# Minibinder against a Bacillales GrpB family protein

The target is a GrpB family protein from Bacillales.

Target sequence: MDCLPADISRFVPAPHERKGTKRLIGGMTMQIDEPVHLEPYDESWRELYLSERERLLRSVGELTKAIEHFGSTSVPGMTAKPIIDILVGVEDPSAAADEIIRRLNGIGYEHLGEAGIPGRRYFRQRGLHDYNVHVVQYRGELWNNNLLLRDYLREHPEEAQRYSDMKEHILERDAQTLLSYSDQKHAFVSGLLERAAAWAGA

Starting minibinder sequence: QSEEEELEERLENFEEWLKARLEENFPGYEKVEEMIDNIDESFVYYIFRRLNAKEFESQEEFDEELEKLVFEVLFDEPF

Predicted complex (target, then binder):
């Protein structure tokens, strides 16, 4: 007989139990122990995307307007976490949500809702290779801004190199956790977006 | 009470508890605030299931894994 999985209810008080005076989850002093791992650009990331795009098309293709590779793994020469980010553009993410969720679940994706970004349906697949799928409104703000940044970095290798160097510097000198890493990137990414917007408007 | 009804109660309790903990422990983190304001049943279920798949020896170990999972989702940025 196999052991049963742990039951976490003993760590999560029932609503009517003692209110508890602690306002902190034990150890939640904003310390995140998971190290951020970056890899040099890997040409296989494009092939992984293309293969997964075909799986996505077979699953939700009739519900989609377009599917794009984005994020750092979509920019040749850029250092990245080896997680393939995929943008799936649909007419209205709210209108077909249940069907999209059902179909993506059917090919191994787990739905995480908006996960902090309004207007997005966020999905993850973790296994031999790791994929993040972002279902957004086709040609909406999320679609446009993410692809604008991708296109800018693809067309400006010096900016891509500068960003890669900055990420490595943060990890080597300043940031040891995912939260700290994200915070330190924020100003730089905002600057990139401003330059990308100026580039596209010219 | 059916097994399905028991699971629903556990998920509702977990959701309420999770929101309270995030509110108390992460003030000022915009992505966390957005998630709390628009928390999705699917996200709650994802975190619940991942935690139930593991064994924890202490509250501290459980809390650390919870924090890791939440931030891994919220700060796994495409760029």
């Amino acid at each position: 007989m196999d052991c049963l999985p742990a039951d976490i209810s003993r760590f999560v008080p029932a609503p009517h139990e003692r209110k508890g005076t602690k306002r902190l989850i034990g150890g939640m002093t904003m310390q995140i122990d998971e190290p951020v791992h970056l890899e040099p650009y890997d040409e296989s990331w494009r092939e992984l995307y293309l293969s997964e795009r075909e799986r996505l098309l077979r699953s939700v293709g009739e519900l989609t307007k377009a599917i794009e590779h984005f994020g750092s793994t979509s920019v040749p020469g850029m250092t990245a976490k080896p997680i393939i980010d995929i943008l799936v553009g649909v007419e209205d993410p709210s209108a077909a949500a249940d069907e999209i969720i059902r179909r993506l679940n059917g090919i191994g994706y787990e739905h995480l809702g908006e996960a902090g970004i309004p207007g997005r349906r966020y999905f993850r697949q973790r296994g031999l290779h790791d994929y993040n799928v972002h279902v957004v409104q086709y040609r909406g703000e999320l679609w446009n801004n993410n692809l604008l940044l991708r296109d800018y970095l693809r067309e400006h290798p010096e900016e891509a190199q500068r960003y890669s160097d900055m990420k490595e510097h943060i990890l080597e000198r300043d940031a040891q956790t995912l939260l700290s890493y994200s915070d330190q990137k924020h100003a730089f990414v905002s600057g990139l977006l401003e330059r990308a917007a100026a580039w596209a408007g010219a | 009470q059916s097994e399905e009804e028991e699971l629903e109660e556990r998920l509702e309790n977990f959701e309420e508890w999770l929101k309270a903990r995030l509110e108390e422990n992460f003030p000022g983190y915009e992505k966390v605030e957005e998630m709390i304001d628009n928390i999705d049943e699917s996200f709650v279920y994802y975190i619940f299931r991942r935690l139930n798949a593991k064994e924890f020896e202490s509250q501290e170990e459980f809390d650390e894994e919870l924090e890791k999972l939440v931030f891994e989702v919220l700060f796994d940025e495409p760029f």

Every structure and every outcome on this page comes from computation; nothing here has been measured at the bench.

1. The first mutant changes the starting design, which serves as the running best, with N25E and P78R. Binder Asn25, on helix 1, rests against target Leu24. Binder Pro78, in the C-terminal loop, lies against target Phe70 and Asp85 and pairs backbone to backbone with Ser72. The double mutant is predicted to destabilize the complex strongly, and the running best stays. The model no longer settles on a clear placement for the binder, so there are no new contacts to read. A long, charged arginine may not suit the place of a compact proline, but the two mutations are not separated.

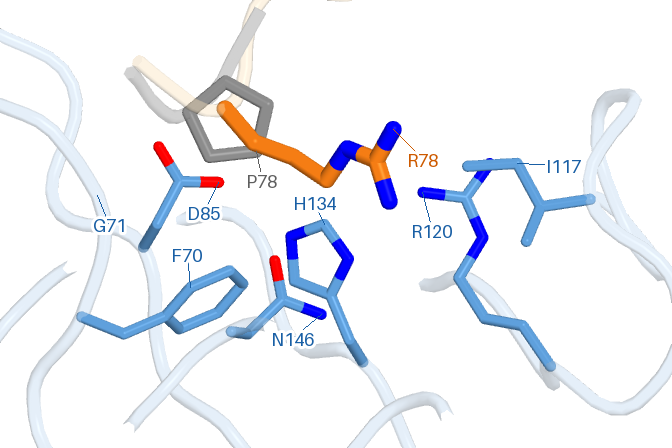
Close-up of P78R with target residues Phe70, Gly71, Asp85, Ile117, Arg120, His134 and Asn146; the old side chain is gray, the new one orange and the target's residues blue. Only one of the repeated predictions is pictured each time, with dashes for its possible hydrogen bonds; the description keeps to bonds found in a majority of the models.

2. The next mutant carries M35F and F48Y. Binder Met35, on helix 2, only grazes target Gly116, while binder Phe48, on helix 3, sits against target Ile8. The modelled interface improves, and this double mutant becomes the running best. Phe35 now covers target Ala115 as well as Gly116, and Tyr48 reaches Pro5 while keeping Ile8. Salt bridges from binder Arg10 to target Asp7 and from binder Glu72 to target Arg124 disappear. Broader nonpolar contact probably outweighs them, though the share of each mutation is unknown.

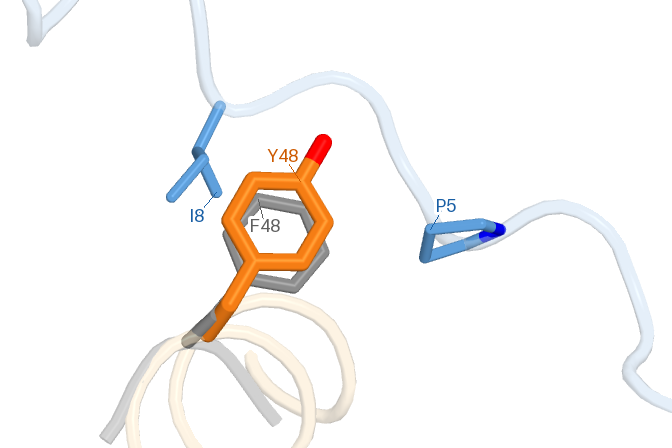
Close-up of F48Y beside target residues Pro5 and Ile8.

3. F56L and E67N come next. Binder Phe56, in the loop before helix 4, lies against target Phe11 and makes a backbone hydrogen bond to Arg10. Binder Glu67, on helix 4, touches target Met28. This pair is predicted to destabilize the complex, so it is not kept. Leu56 retains both of the old contacts, whereas Asn67 holds no steady one. The likely cost is the lost aromatic ring facing Phe11, the shorter side chain at 67, or both. Binder Arg10 and Tyr48 gain polar contacts with target Asp7, evidently without making up the difference.

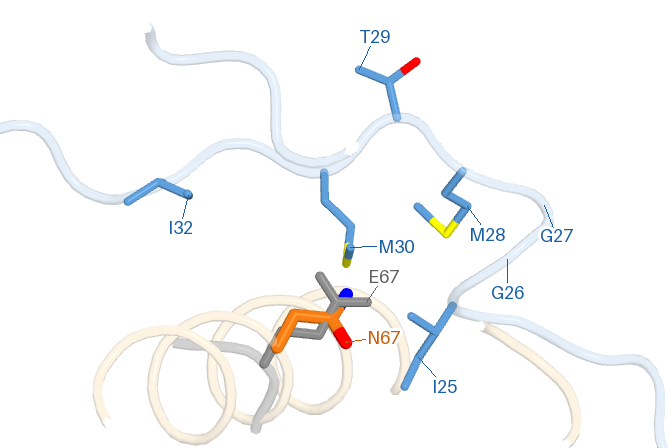
Close-up of E67N with target residues Ile25, Gly26, Gly27, Met28, Thr29, Met30 and Ile32.

4. This mutant combines D76N and F79W in the C-terminal loop. Binder Asp76 forms salt bridges with target Lys81, Arg124 and Arg126 and hydrogen bonds with Tyr122 and Asn132. Binder Phe79 fills a site lined by target Gly71, Leu149, Arg150 and Leu153. The modelled interface deteriorates sharply, and the running best is unchanged. Asn76 merely skims its old neighbours, while Trp79 touches a wider surface and adds a hydrogen bond to Asn146. Removing a negative charge from a positively charged pocket is a plausible cause, although the mutations were made together.

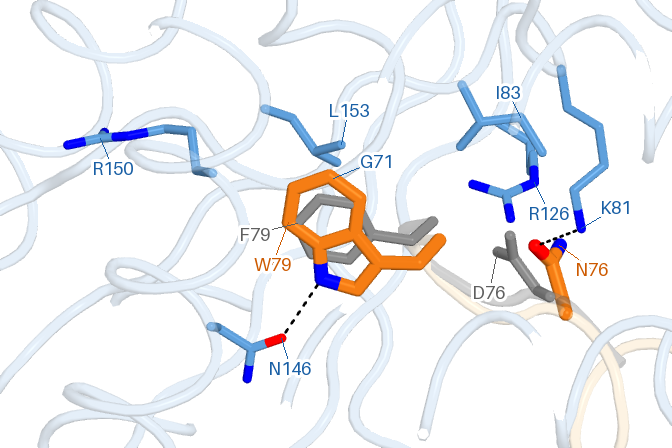
Close-up of D76N and F79W with target residues Gly71, Lys81, Ile83, Arg126, Asn146, Arg150 and Leu153.

5. R21L and F35L are tried together. Binder Arg21, on helix 1, passes near target Ile25 with little contact; binder Phe35 covers target Ala115 and Gly116. Predicted stability is essentially unchanged, and the mutant is not carried forward. Leu21 now rests on target Leu24, while the smaller Leu35 keeps Ala115 but gives up Gly116. New nonpolar contact at 21 may offset what is lost at 35, but the pair cannot show this.

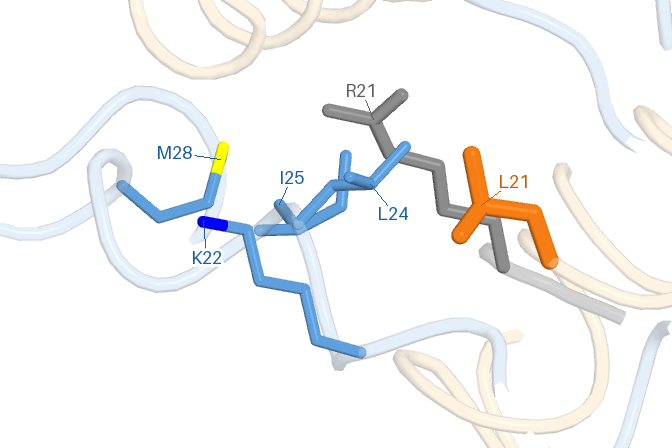
Close-up of R21L with target residues Lys22, Leu24, Ile25 and Met28.

6. Here the mutations are L22W and D63V. Binder Leu22, on helix 1, sits against target Met28, and binder Asp63, on helix 4, has no lasting target contact. The mutant is predicted to destabilize the complex by a large margin, leaving the running best in place. Trp22 finds no steady partner, whereas Val63 gains target Leu24. Tryptophan may be too bulky for leucine's place, but D63V could also contribute.

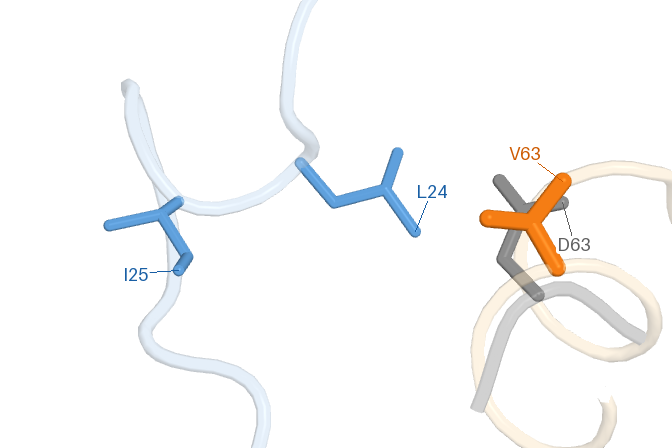
Close-up of D63V beside target residues Leu24 and Ile25.

7. S42D is a single mutation at the start of helix 3, where binder Ser42 brushes target His111, Leu112 and Gly113. It is predicted to stabilize the complex and becomes the new running best. Asp42 lies against His111 and forms a salt bridge with target Arg121. Nearby, the side chain of binder Asp40 gains a hydrogen bond to the backbone of target Glu114, despite the like charges there. The opposite charges of Asp42 and Arg121 offer a simple likely reason.

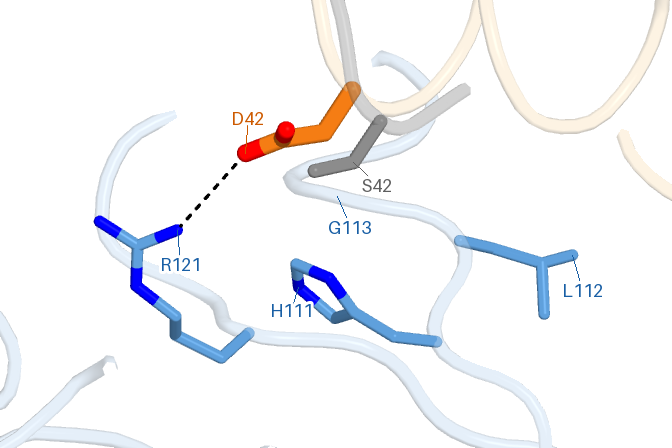
Close-up of S42D with target residues His111, Leu112, Gly113 and Arg121.

8. R50K alters binder Arg50 on helix 3, which forms a salt bridge with target Glu110. The modelled interface neither improves nor deteriorates noticeably, so the running best stays. Lys50 keeps the salt bridge, which fits the positive charge shared by the two residues.

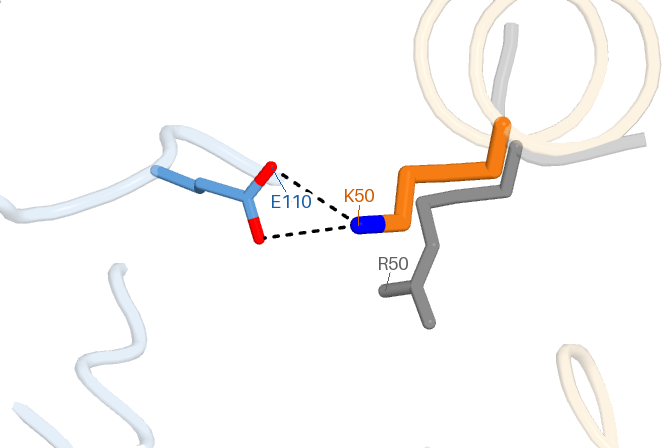
Close-up of R50K beside target residue Glu110.

9. Q59Y and F62Y both fall on helix 4. The side chain of binder Gln59 hydrogen bonds to the backbone of target Phe11 and rests on that residue; binder Phe62 sits among target Ile8, Phe11 and Val12. Together the mutations are predicted to destabilize the complex, and they are dropped. Tyr59 shifts its hydrogen bond to the backbone of target Arg10, while Tyr62 keeps only Ile8. On helix 1, binder Asn13 also loses its contacts with target Pro13 and Pro15. A polar hydroxyl may be unwelcome in the nonpolar surroundings of 62, but the effect of Q59Y is not isolated.

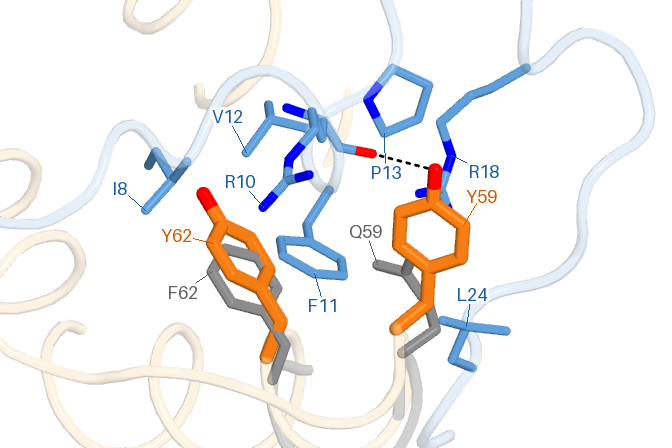
Close-up of Q59Y and F62Y with target residues Ile8, Arg10, Phe11, Val12, Pro13, Arg18 and Leu24.

10. L7F and Y29E are paired next. Binder Leu7, on helix 1, scarcely meets target Leu4, and binder Tyr29, in the loop after that helix, lies against target Leu179. The prediction shows no clear change, and the running best remains. Phe7 has no steady contact. Glu29 still reaches Leu179 but now stands near the like-charged target Asp183. Keeping the Leu179 contact may help explain the tolerance.

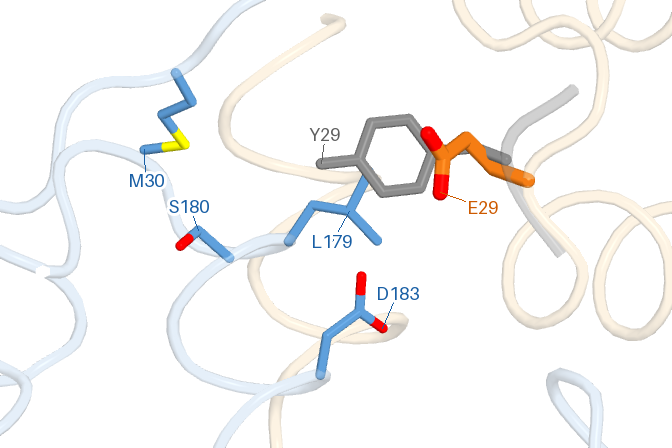
Close-up of Y29E with target residues Met30, Leu179, Ser180 and Asp183.

11. The mutations are N38F, on helix 2, and F62L, on helix 4. Binder Asn38 lies against target Gly116 and Pro118, and binder Phe62 again meets Ile8, Phe11 and Val12. The modelled interface deteriorates severely, so neither mutation is kept. Phe38 holds the same neighbours, while Leu62 loses Val12. The smaller, non-aromatic side chain at 62 may contribute, but these modest contact changes do not fully explain the large loss, nor do they separate the two mutations.

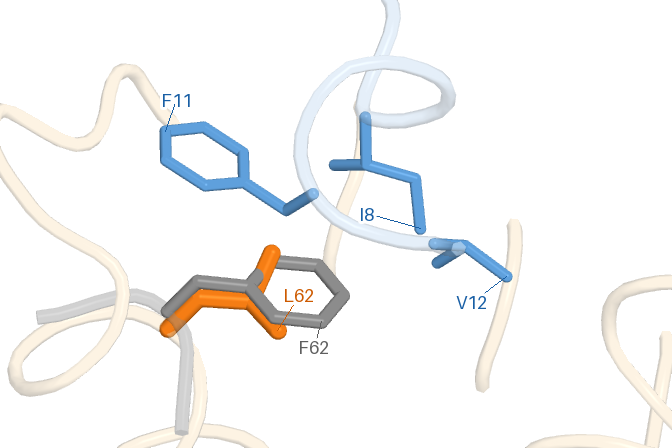
Close-up of F62L with target residues Ile8, Phe11 and Val12.

12. Y48I replaces binder Tyr48, on helix 3, which rests against target Leu4 and Ile8. Predicted stability holds level, and the running best is retained. Ile48 moves to target Pro5, while the side chain of binder Asn52 gains a hydrogen bond to the backbone of Leu4. Either side chain can offer nonpolar surface to this patch, which may be why the swap is tolerated.

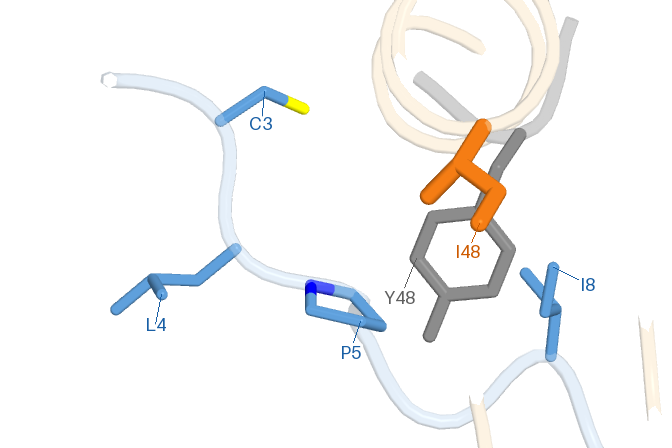
Close-up of Y48I with target residues Cys3, Leu4, Pro5 and Ile8.

13. F79W is now tested alone. Binder Phe79 sits against target Phe70, Gly71, Leu149, Arg150 and Leu153, with backbone hydrogen bonds to Tyr163 and Lys185. The complex is predicted to be about as stable as before, and Phe79 stays. Trp79 gives up Phe70 and the Lys185 bond but gains Ser72, Val75 and a hydrogen bond to Asn146. Both residues supply a large aromatic surface. The result also points towards D76N as the main cost in mutant 4, though the background there lacked S42D.

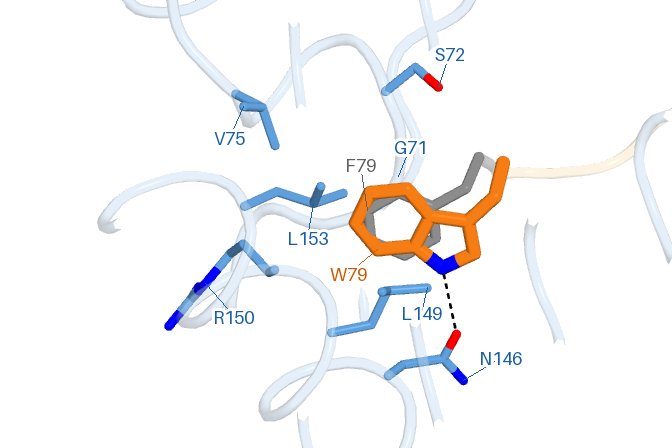
Close-up of F79W with target residues Gly71, Ser72, Val75, Asn146, Leu149, Arg150 and Leu153.

14. P78S returns to binder Pro78, which contacts target Phe70 and Asp85 and pairs with the Ser72 backbone. There is no meaningful predicted change, and the running best stands. Ser78 preserves all of this and adds a hydrogen bond to Asp85. Like proline, serine is small and uncharged, which probably suits the site.

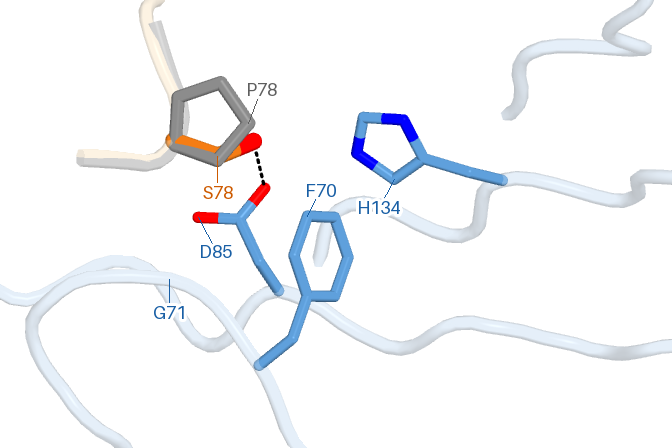
Close-up of P78S with target residues Phe70, Gly71, Asp85 and His134.

15. N52T changes binder Asn52, on helix 3, which lies against target Ile8. The modelled interface is practically unaltered, and the mutation is not adopted. Thr52 keeps Ile8 and also touches target Ala6; a small side chain with some nonpolar surface seems sufficient.

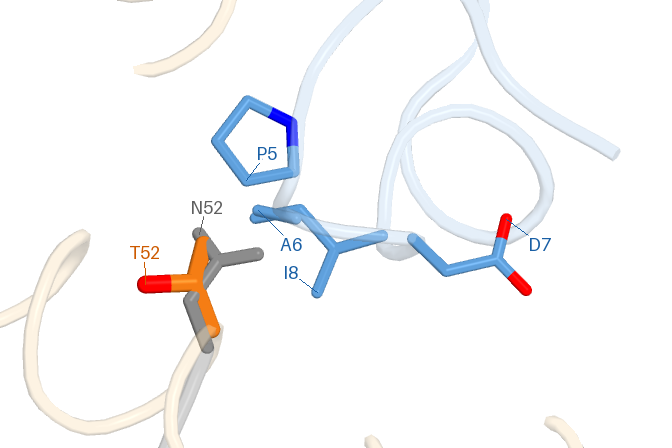
Close-up of N52T with target residues Pro5, Ala6, Asp7 and Ile8.

16. K68L removes binder Lys68, on helix 4, which comes only loosely near target Glu34. The mutant is predicted to destabilize the complex strongly, and the running best is kept. Leu68 makes equally loose contact with target Met30 and Glu34. Losing a positive charge near Glu34 may matter, but such slight contacts do not account for the size of the drop.

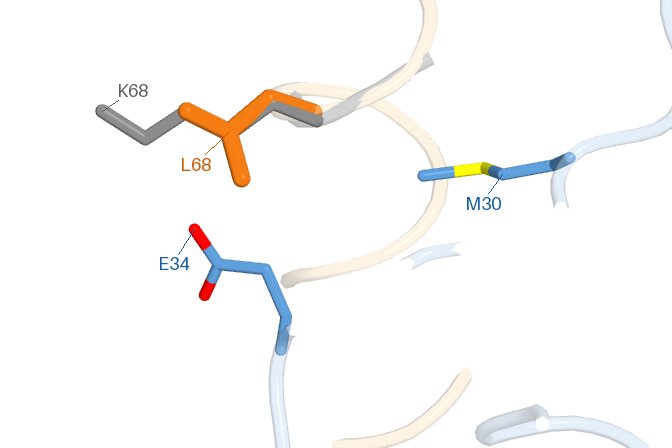
Close-up of K68L beside target residues Met30 and Glu34.

The overall best is therefore the design carrying M35F, F48Y and S42D, which is predicted to be far better than the starting design.

Final minibinder sequence: QSEEEELEERLENFEEWLKARLEENFPGYEKVEEFIDNIDEDFVYYIYRRLNAKEFESQEEFDEELEKLVFEVLFDEPF

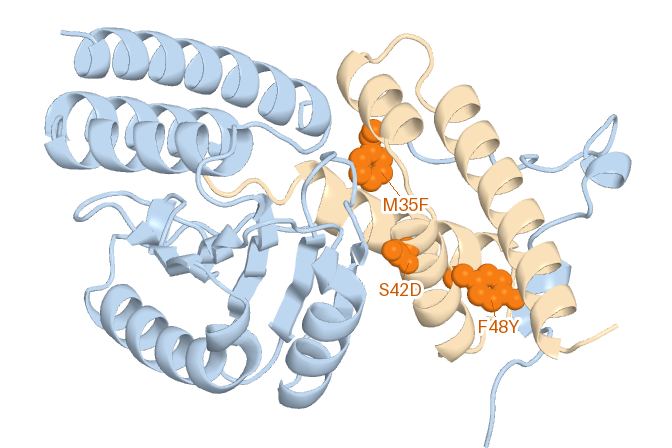
The whole final complex, with the target in pale blue, the binder in pale orange and the side chains that differ from the start as orange spheres.

## What this target wants from a binder

The predictions favor matching charge with charge around a nonpolar core. Asp42 is the clearest case, facing target Arg121, and a positive residue at 50, arginine or lysine, suits target Glu110. Asp76 appears valuable among target Lys81, Arg124 and Arg126, though its loss was tested only alongside F79W.

Position 79 calls for a large aromatic, either phenylalanine or tryptophan, and 78 accepts small, uncharged proline or serine. Arginine at 78 is best avoided, with the caveat that it was tested only with N25E. Against target Ile8, Phe11 and Val12, the predictions favor keeping Phe56, Gln59 and Phe62, although every change there came with another mutation.

Nonpolar side chains suit position 35, beside target Ala115 and Gly116, while 48 accepts tyrosine or isoleucine near target Leu4, Pro5 and Ile8. Position 52 tolerates threonine. Lys68 is worth keeping even though its contacts do not show why, and replacing Leu22 with tryptophan looks risky, though D63V accompanied it.